Q: How does a small helical binder grip a surface where charged and polar side chains lie among exposed hydrophobic ones? That is the problem posed by this leucine-rich repeat protein from Rickettsia.

The target sequence is: MDNLIKFLEEKDFTEEAVNLKNGSDILNLSKKRLTDKDVKEISKLLASDNNIIQLDLFGNNISTNGAIELAKLLKLNKTLIGLDLGNNDIDKIGASEIEKALKANTTLIFLNLTWNSVESAKYKNIKKYLVRNANLTNEQELVKMAKKFNEIDEEKLLMKLDII

The starting minibinder, of 91 residues, is: SKEEQRIKYLISVVKAGINRYEKLKKAGKLKKFVKKKYRVVKYMRFYLYLAPQLFTKEDRKKLLEYTEKAQESTDLKEVYELFKKMLKILQ

Predicted structure:
């Protein structure tokens, strides 16, 4: 956590750093012109993180190598439930590496890959893994509460989430 | 709190959608708004279904209705107005 806050402060992401200091479990880095090098450092910082549940990287400059680093993150991190990679330059190689990581990851249930260099329809296994993860754990705070308040069949709830 | 930060984040996503519509309308490029529509709708659905405790029952019912209408609408001005209604409830 402290090193993540230092990274944000070095980048002059003051609001994001303050949000983390105030107990946010969302790291909103949308439209920050982040590169694959930045994402590699973010992935290292989050690999052992136990607090962040949502990482928003929408509208950055992430390509193949950044997607590979995020795939490595997904293999190691056990707390992220949401990852937004929309409107980047991720190609089929990067998307394939994320798909492979999701085979082993058991916690991610939201992934946005729209508006990248690869048609999202090719990622049927990604959707399968996200649904599997949502089904696997009543331990995720958000999923437990959704089941409690929606009072509907778990399978139907998960199909309604449009998680990719 | 975590809950306050989650709502603040959702507000920021909805505000970004509203601002994008206004910018694109002024530029005569509203076709590009479709991407932002889907992002806002996806986030609203995610939180409304996965974190219902962030909302009162009354607010959640209205927000679900607005979100479903926005998802199905091909009228981008209607979507923009729905986003403004969502924002009013979230704030």
């Amino acid at each position: 956590m402290d090193n993540l806050i230092k990274f944000l402060e070095e980048k002059d992401f003051t609001e994001e750093a303050v949000n983390l200091k105030n107990g946010s479990d969302i790291l909103n880095l949308s439209k920050k012109r982040l590169t694959d090098k930045d994402v590699k450092e973010i992935s290292k910082l989050l690999a052992s993180d136990n607090n962040i549940i949502q990482l928003d990287l929408f509208g950055n400059n992430i390509s193949t190598n950044g997607a590979i680093e995020l795939a490595k993150l997904l293999k190691l991190n056990k707390t992220l439930i949401g990852l937004d990679l929309g409107n980047n330059d991720i190609d089929k190689i990067g998307a394939s590496e994320i798909e492979k990581a999701l085979k082993a990851n058991t916690t991610l249930i939201f992934l946005n890959l729209t508006w990248n260099s690869v048609e999202s329809a090719k990622y049927k296994n990604i959707k399968k893994y996200l649904v599997r993860n949502a089904n696997l754990t009543n331990e995720q705070e958000l999923v437990k509460m959704a089941k409690k308040f929606n009072e509907i069949d778990e399978e139907k709830l998960l199909m309604k989430l449009d998680i990719i | 709190s975590k809950e306050e930060q989650r709502i603040k984040y959702l507000i920021s996503v909805v505000k970004a959608g509203i601002n994008r519509y206004e910018k694109l309308k002024k530029a005569g490029k509203l076709k590009k708004f479709v991407k932002k529509k889907y992002r806002v709708v996806k986030y609203m659905r995610f939180y409304l279904y996965l974190a219902p405790q962030l909302f009162t029952k009354e607010d959640r019912k209205k927000l679900l209705e607005y979100t479903e209408k926005a998802q199905e609408s091909t009228d981008l001005k209607e979507v923009y107005e729905l986003f403004k209604k969502m924002l009013k409830i979230l704030q």

A: It has to cover the greasy patches while giving partners to the polar groups it buries. All structures and binding effects here come from computation, with nothing measured. Each candidate is compared with the reference, the best design so far.

Q: Would Y9A with P52L count as affinity-maturing?

A: No, predicted affinity erodes sharply. In the first helix, binder Y9 lies against target I26 and N28 and hydrogen-bonds to D56, while binder P52, in a loop, touches target A146 and F149. The candidate has no reliable docking arrangement. Alanine lacks both ring and hydroxyl, a plausible cause, but either mutation could be responsible.

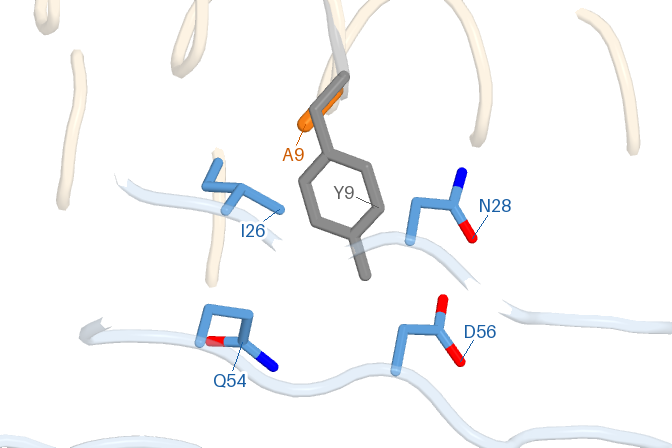
Y9A laid onto the reference pose near target I26, N28, Q54 and D56, with the old side chain gray, the new one orange and target residues blue. The close-ups each come from a single predicted structure, whose polar contacts are dashed; the text follows the consensus of the predictions, so the two can differ.

Q: Is the interaction likely to be reinforced by L50W?

A: No, it is predicted to be severely undermined. Binder L50, in the second helix, rests on target L142 and V143, and with tryptophan no convincing complex emerges. Both side chains are hydrophobic, so the trouble is probably bulk or shape.

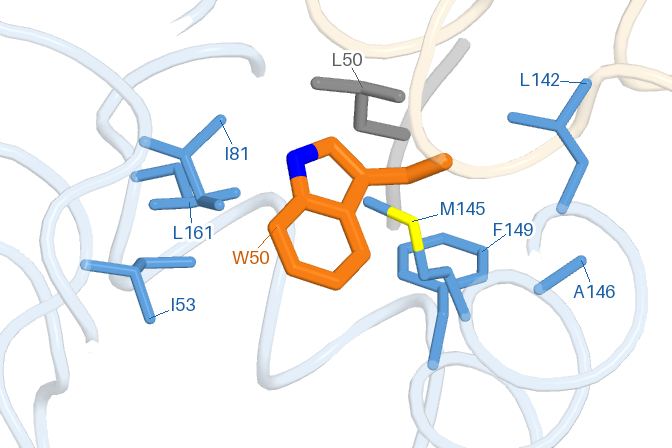
L50W among target I53, I81, L142, M145, A146, F149 and L161.

Q: Does R6H with P52I weaken or strengthen the association?

A: It greatly weakens the modelled association. Binder R6, in the first helix, forms a salt bridge with target D25 and leans on I26. Histidine is shorter and mostly neutral, while isoleucine replaces the rigid proline beside target A146 and F149. The candidate cannot be placed with confidence, and the two effects cannot be separated.

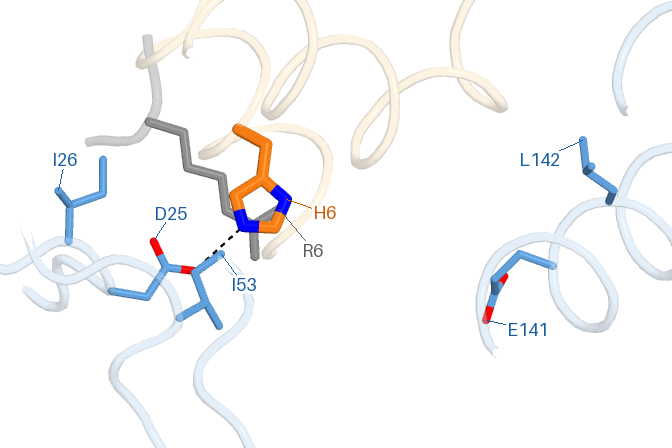
R6H near target D25, I26, I53, E141 and L142.

Q: Does binding rise after Y9N and R39N?

A: No, predicted binding falls steeply, leaving no dependable pose. Binder R39, in the second helix, pairs with target D56 and D84 and lies against F58. Binder Y9 also engages target D56, so two short, neutral asparagines may leave this acidic patch on the strands poorly partnered.

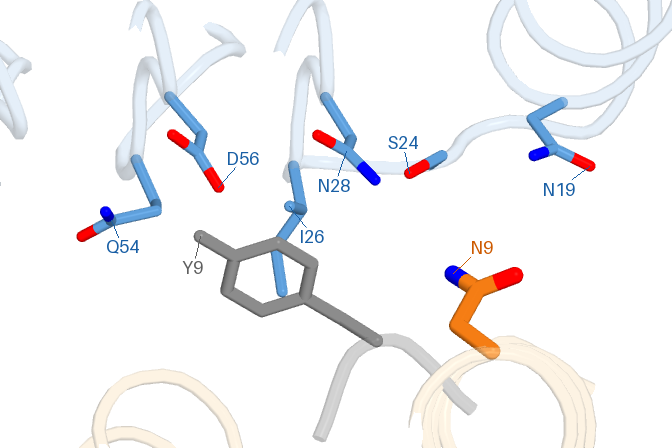
Y9N near target N19, S24, I26, N28, Q54 and D56.

Q: Would R6L with R45E mature affinity?

A: No, computed affinity erodes. Binder L6 gives up the salt bridge to target D25 and touches I53 instead. In the second helix, binder R45 donates a hydrogen bond to the backbone of target K160, which glutamate only grazes. The binder shifts, and its Q5 gains hydrogen bonds to the target backbone at G23 and D25, apparently too little compensation.

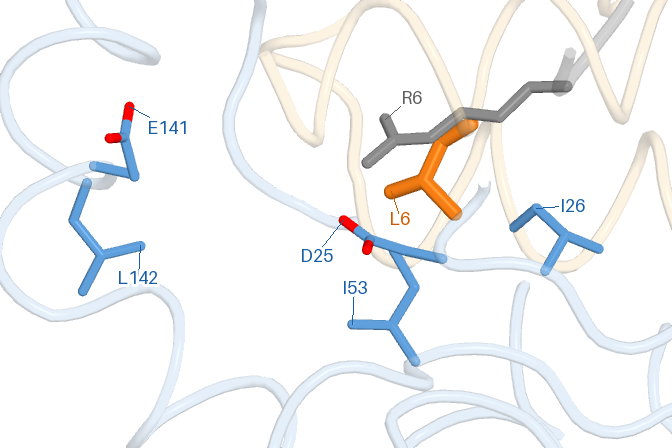
R6L beside target D25, I26, I53, E141 and L142.

Q: Are A16S and Y43N likely to reinforce the interaction?

A: Yes, a large reinforcement is predicted, and both enter the reference. Binder position 16, in the first helix, has no lasting contact before or after. In the second helix, binder Y43 hydrogen-bonds to target D84 and touches F110, whereas N43 bonds to target Q54. Binder V34, K42 and R45 also gain contacts with target W115, N112 and F149, respectively. The smaller side chain may let this helix settle better, though neither mutation is tested alone.

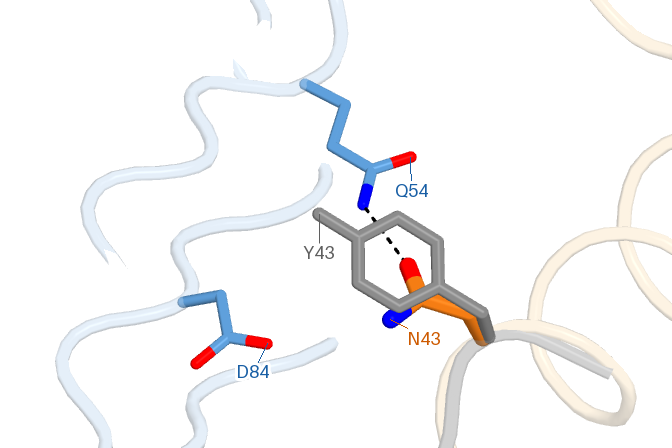
Y43N beside target Q54 and D84, with the old binder laid onto the new pose.

Q: Does K36D weaken or strengthen the association?

A: It greatly strengthens the predicted association and is carried forward. Binder K36, in the second helix, sits near another positive charge, target K31. Aspartate turns that likely repulsion into a salt bridge, and binder S16 now hydrogen-bonds to the same lysine. These gains seem to outweigh the costs: binder R20 also comes near that positive charge, and binder R39 loses its bridge to target D84.

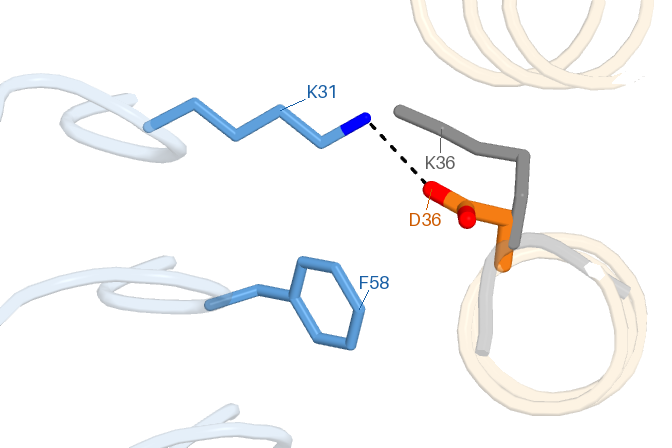
K36D beside target K31 and F58.

Q: Does binding rise with K42N and Y47R?

A: No, it is expected to fall far below the reference. Both sit in the second helix. Binder K42 lies along target F110 and N112, but asparagine keeps only F110. Binder R47 retains the tyrosine's contact with target I26 and hydrogen bond to Q54, yet no longer nestles against Q54. Binder N43 also loses a hydrogen bond it makes to target D84 in the reference. Looser packing at either position could explain the drop.

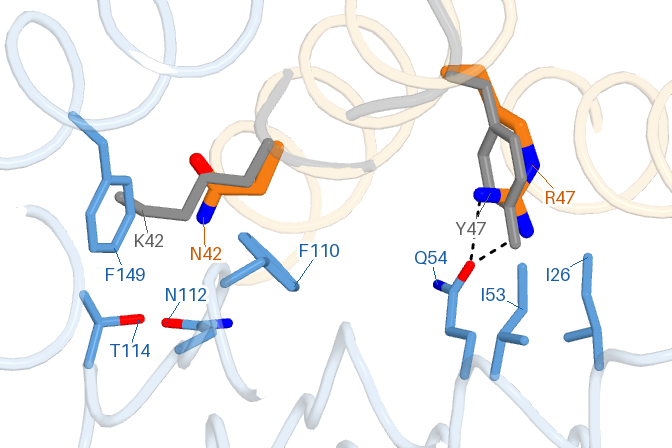
K42N and Y47R among target I26, I53, Q54, F110, N112, T114 and F149.

Q: Would R20Y with N43F be an affinity-maturing change?

A: No, modelled affinity erodes heavily. Replacing binder R20, in the first helix, removes a positive charge near target K31, but the tyrosine finds no steady partner. Binder F43 presses against target Q54, D56 and D84, without the asparagine's hydrogen bonds to Q54 and D84. Covering polar groups with a nonpolar ring is probably costly, although the paired mutation leaves the blame uncertain.

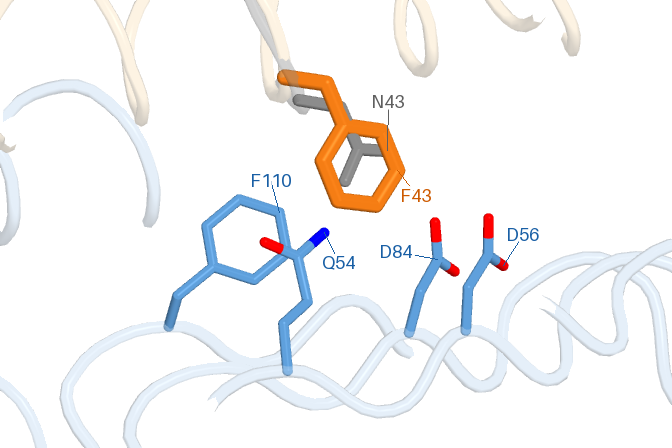
N43F beside target Q54, D56, D84 and F110.

Q: Is R6K likely to reinforce the interaction?

A: No, the prediction has it badly undermined. Like arginine, binder K6 bridges to target D25 and touches I26, so the local contacts do not explain the loss. The pose moves, however, and binder Q5 and Y9 lose packing against target N19 and Q54, respectively. Arginine's reach and broad charged tip may help position the first helix.

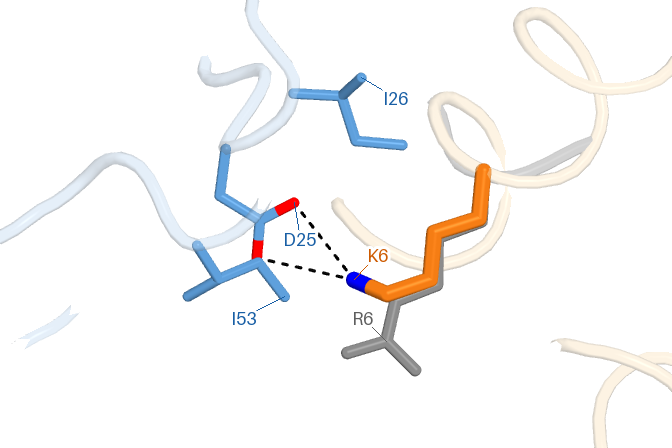
R6K near target D25, I26 and I53, with the old binder laid onto the new pose.

Q: Does Y49K make the association weaker or stronger?

A: Much weaker, by prediction. Binder Y49, in the second helix, rests against E141 and M145 on a target helix. Lysine trades that packing for a salt bridge to target E141. Elsewhere, the binder's own K31 loses its bridge to target D162, and binder N43 its bond to target D84. The ring's broad surface seems worth more than the new charge pair.

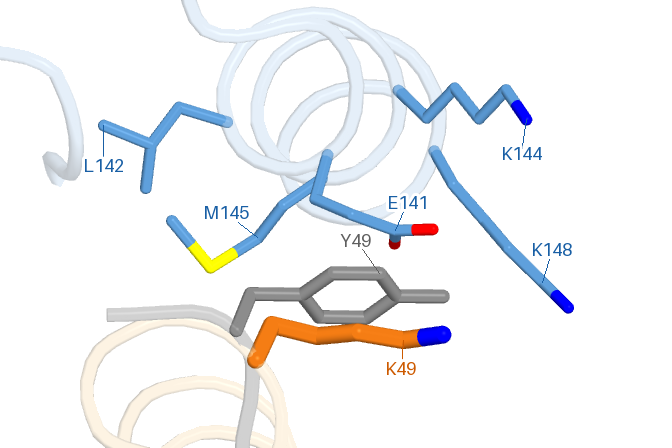
Y49K among target E141, L142, K144, M145 and K148.

Q: Does binding go up after Q71K?

A: No, computed binding drops sharply. Binder Q71, in the third helix, only brushes target E151 and I152, and lysine scarcely reaches target D162. The binder shifts, gaining hydrogen bonds to the target backbone but losing the bridge from binder K31 to target D162. The faint contacts at position 71 leave so large an effect unexplained.

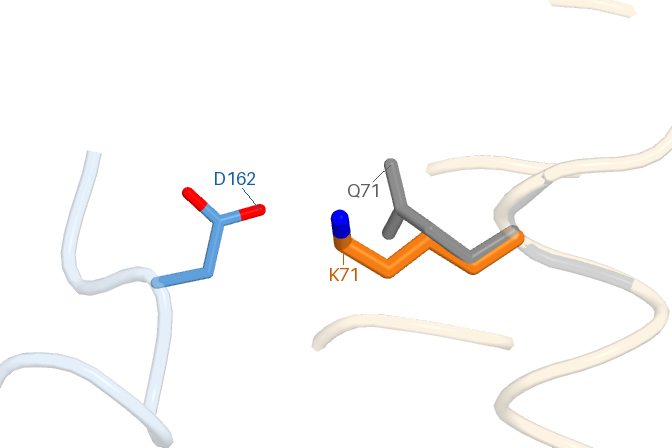
Q71K near target D162, with the old binder laid onto the new pose.

Q: Would K42M mature affinity?

A: No, predicted affinity stays about flat, and the reference keeps lysine. Methionine preserves the contacts with target F110 and N112, though a little packing is lost elsewhere. This suggests that binder position 42 contributes more through its long side chain than its charge, which also fits the shorter asparagine losing contact.

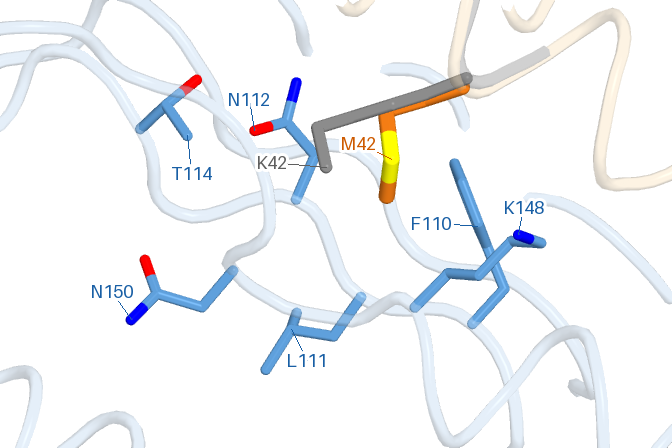
K42M among target F110, L111, N112, T114, K148 and N150.

Q: Is the interaction likely to be reinforced by F46D?

A: No, it is expected to be deeply undermined. Binder F46, in the second helix, sits against target Q54, I81, G82, F110 and M145, spanning strands and helix. With aspartate there is no trustworthy pose. A small charged group would presumably leave this largely hydrophobic site unfilled and be costly to strip of water.

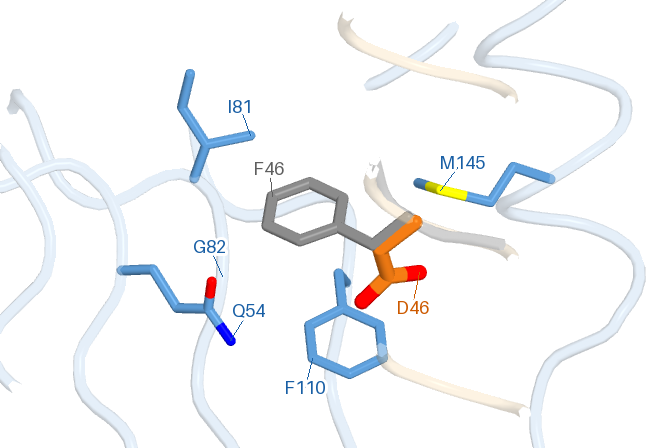
F46D laid onto the reference pose among target Q54, I81, G82, F110 and M145.

Q: Does V34M with R45W weaken or strengthen the association?

A: It weakens the modelled association. In the second helix, binder M34 keeps valine's contacts with target W115 and L161 and adds L157. Binder R45 lies against target M145 and K148, despite sharing the lysine's charge, while tryptophan hardly meets either. The links from binder K31 to target D162 and binder N43 to target D84 also disappear. These losses may outweigh the added contact, but neither mutation can be judged alone.

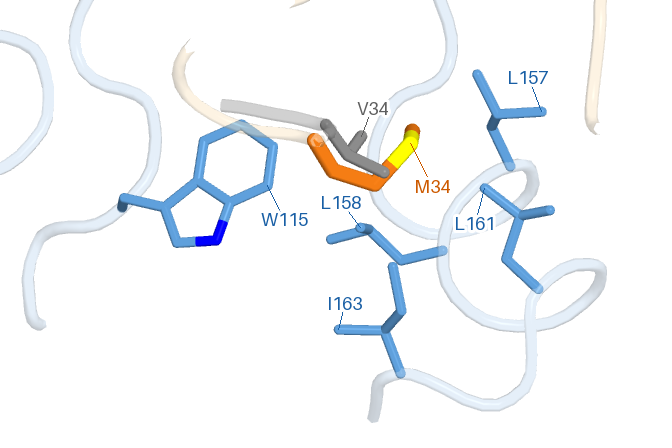
V34M among target W115, L157, L158, L161 and I163.

Q: Which design comes out best overall?

A: The one carrying A16S, Y43N and K36D. It is predicted to bind far better than the start, with a confidently modelled interface.

Its sequence is: SKEEQRIKYLISVVKSGINRYEKLKKAGKLKKFVKDKYRVVKNMRFYLYLAPQLFTKEDRKKLLEYTEKAQESTDLKEVYELFKKMLKILQ

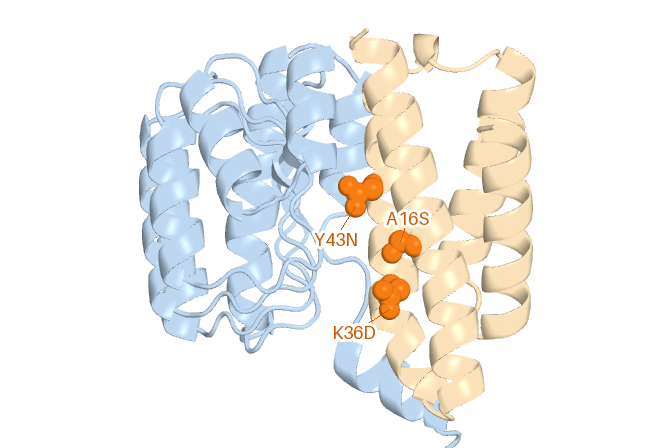
The final complex, with the target pale blue, the binder pale orange and the side chains changed by A16S, Y43N and K36D as orange spheres.

Q: What does this target want from a binder?

A: The predictions favor hydrophobic packing bordered by matched polar groups. On the binder, that means aromatic rings at 46 and 49 against target F110 and M145, leucine at 50, and a long side chain at 42, either lysine or methionine. Binder Y9 and Y47 cover target I26 and Q54, and a small polar residue at binder 43 appears to suit target Q54 and D84, although that evidence comes from paired mutations.

For charge, they favor an acid at binder 36 facing target K31, with binder S16 alongside, and arginines at binder 6 and 39 facing target D25 and D56. They disfavor lysine at binder 6, 36, 49 or 71, tryptophan at 50, aspartate at 46, and probably an aromatic ring at 43.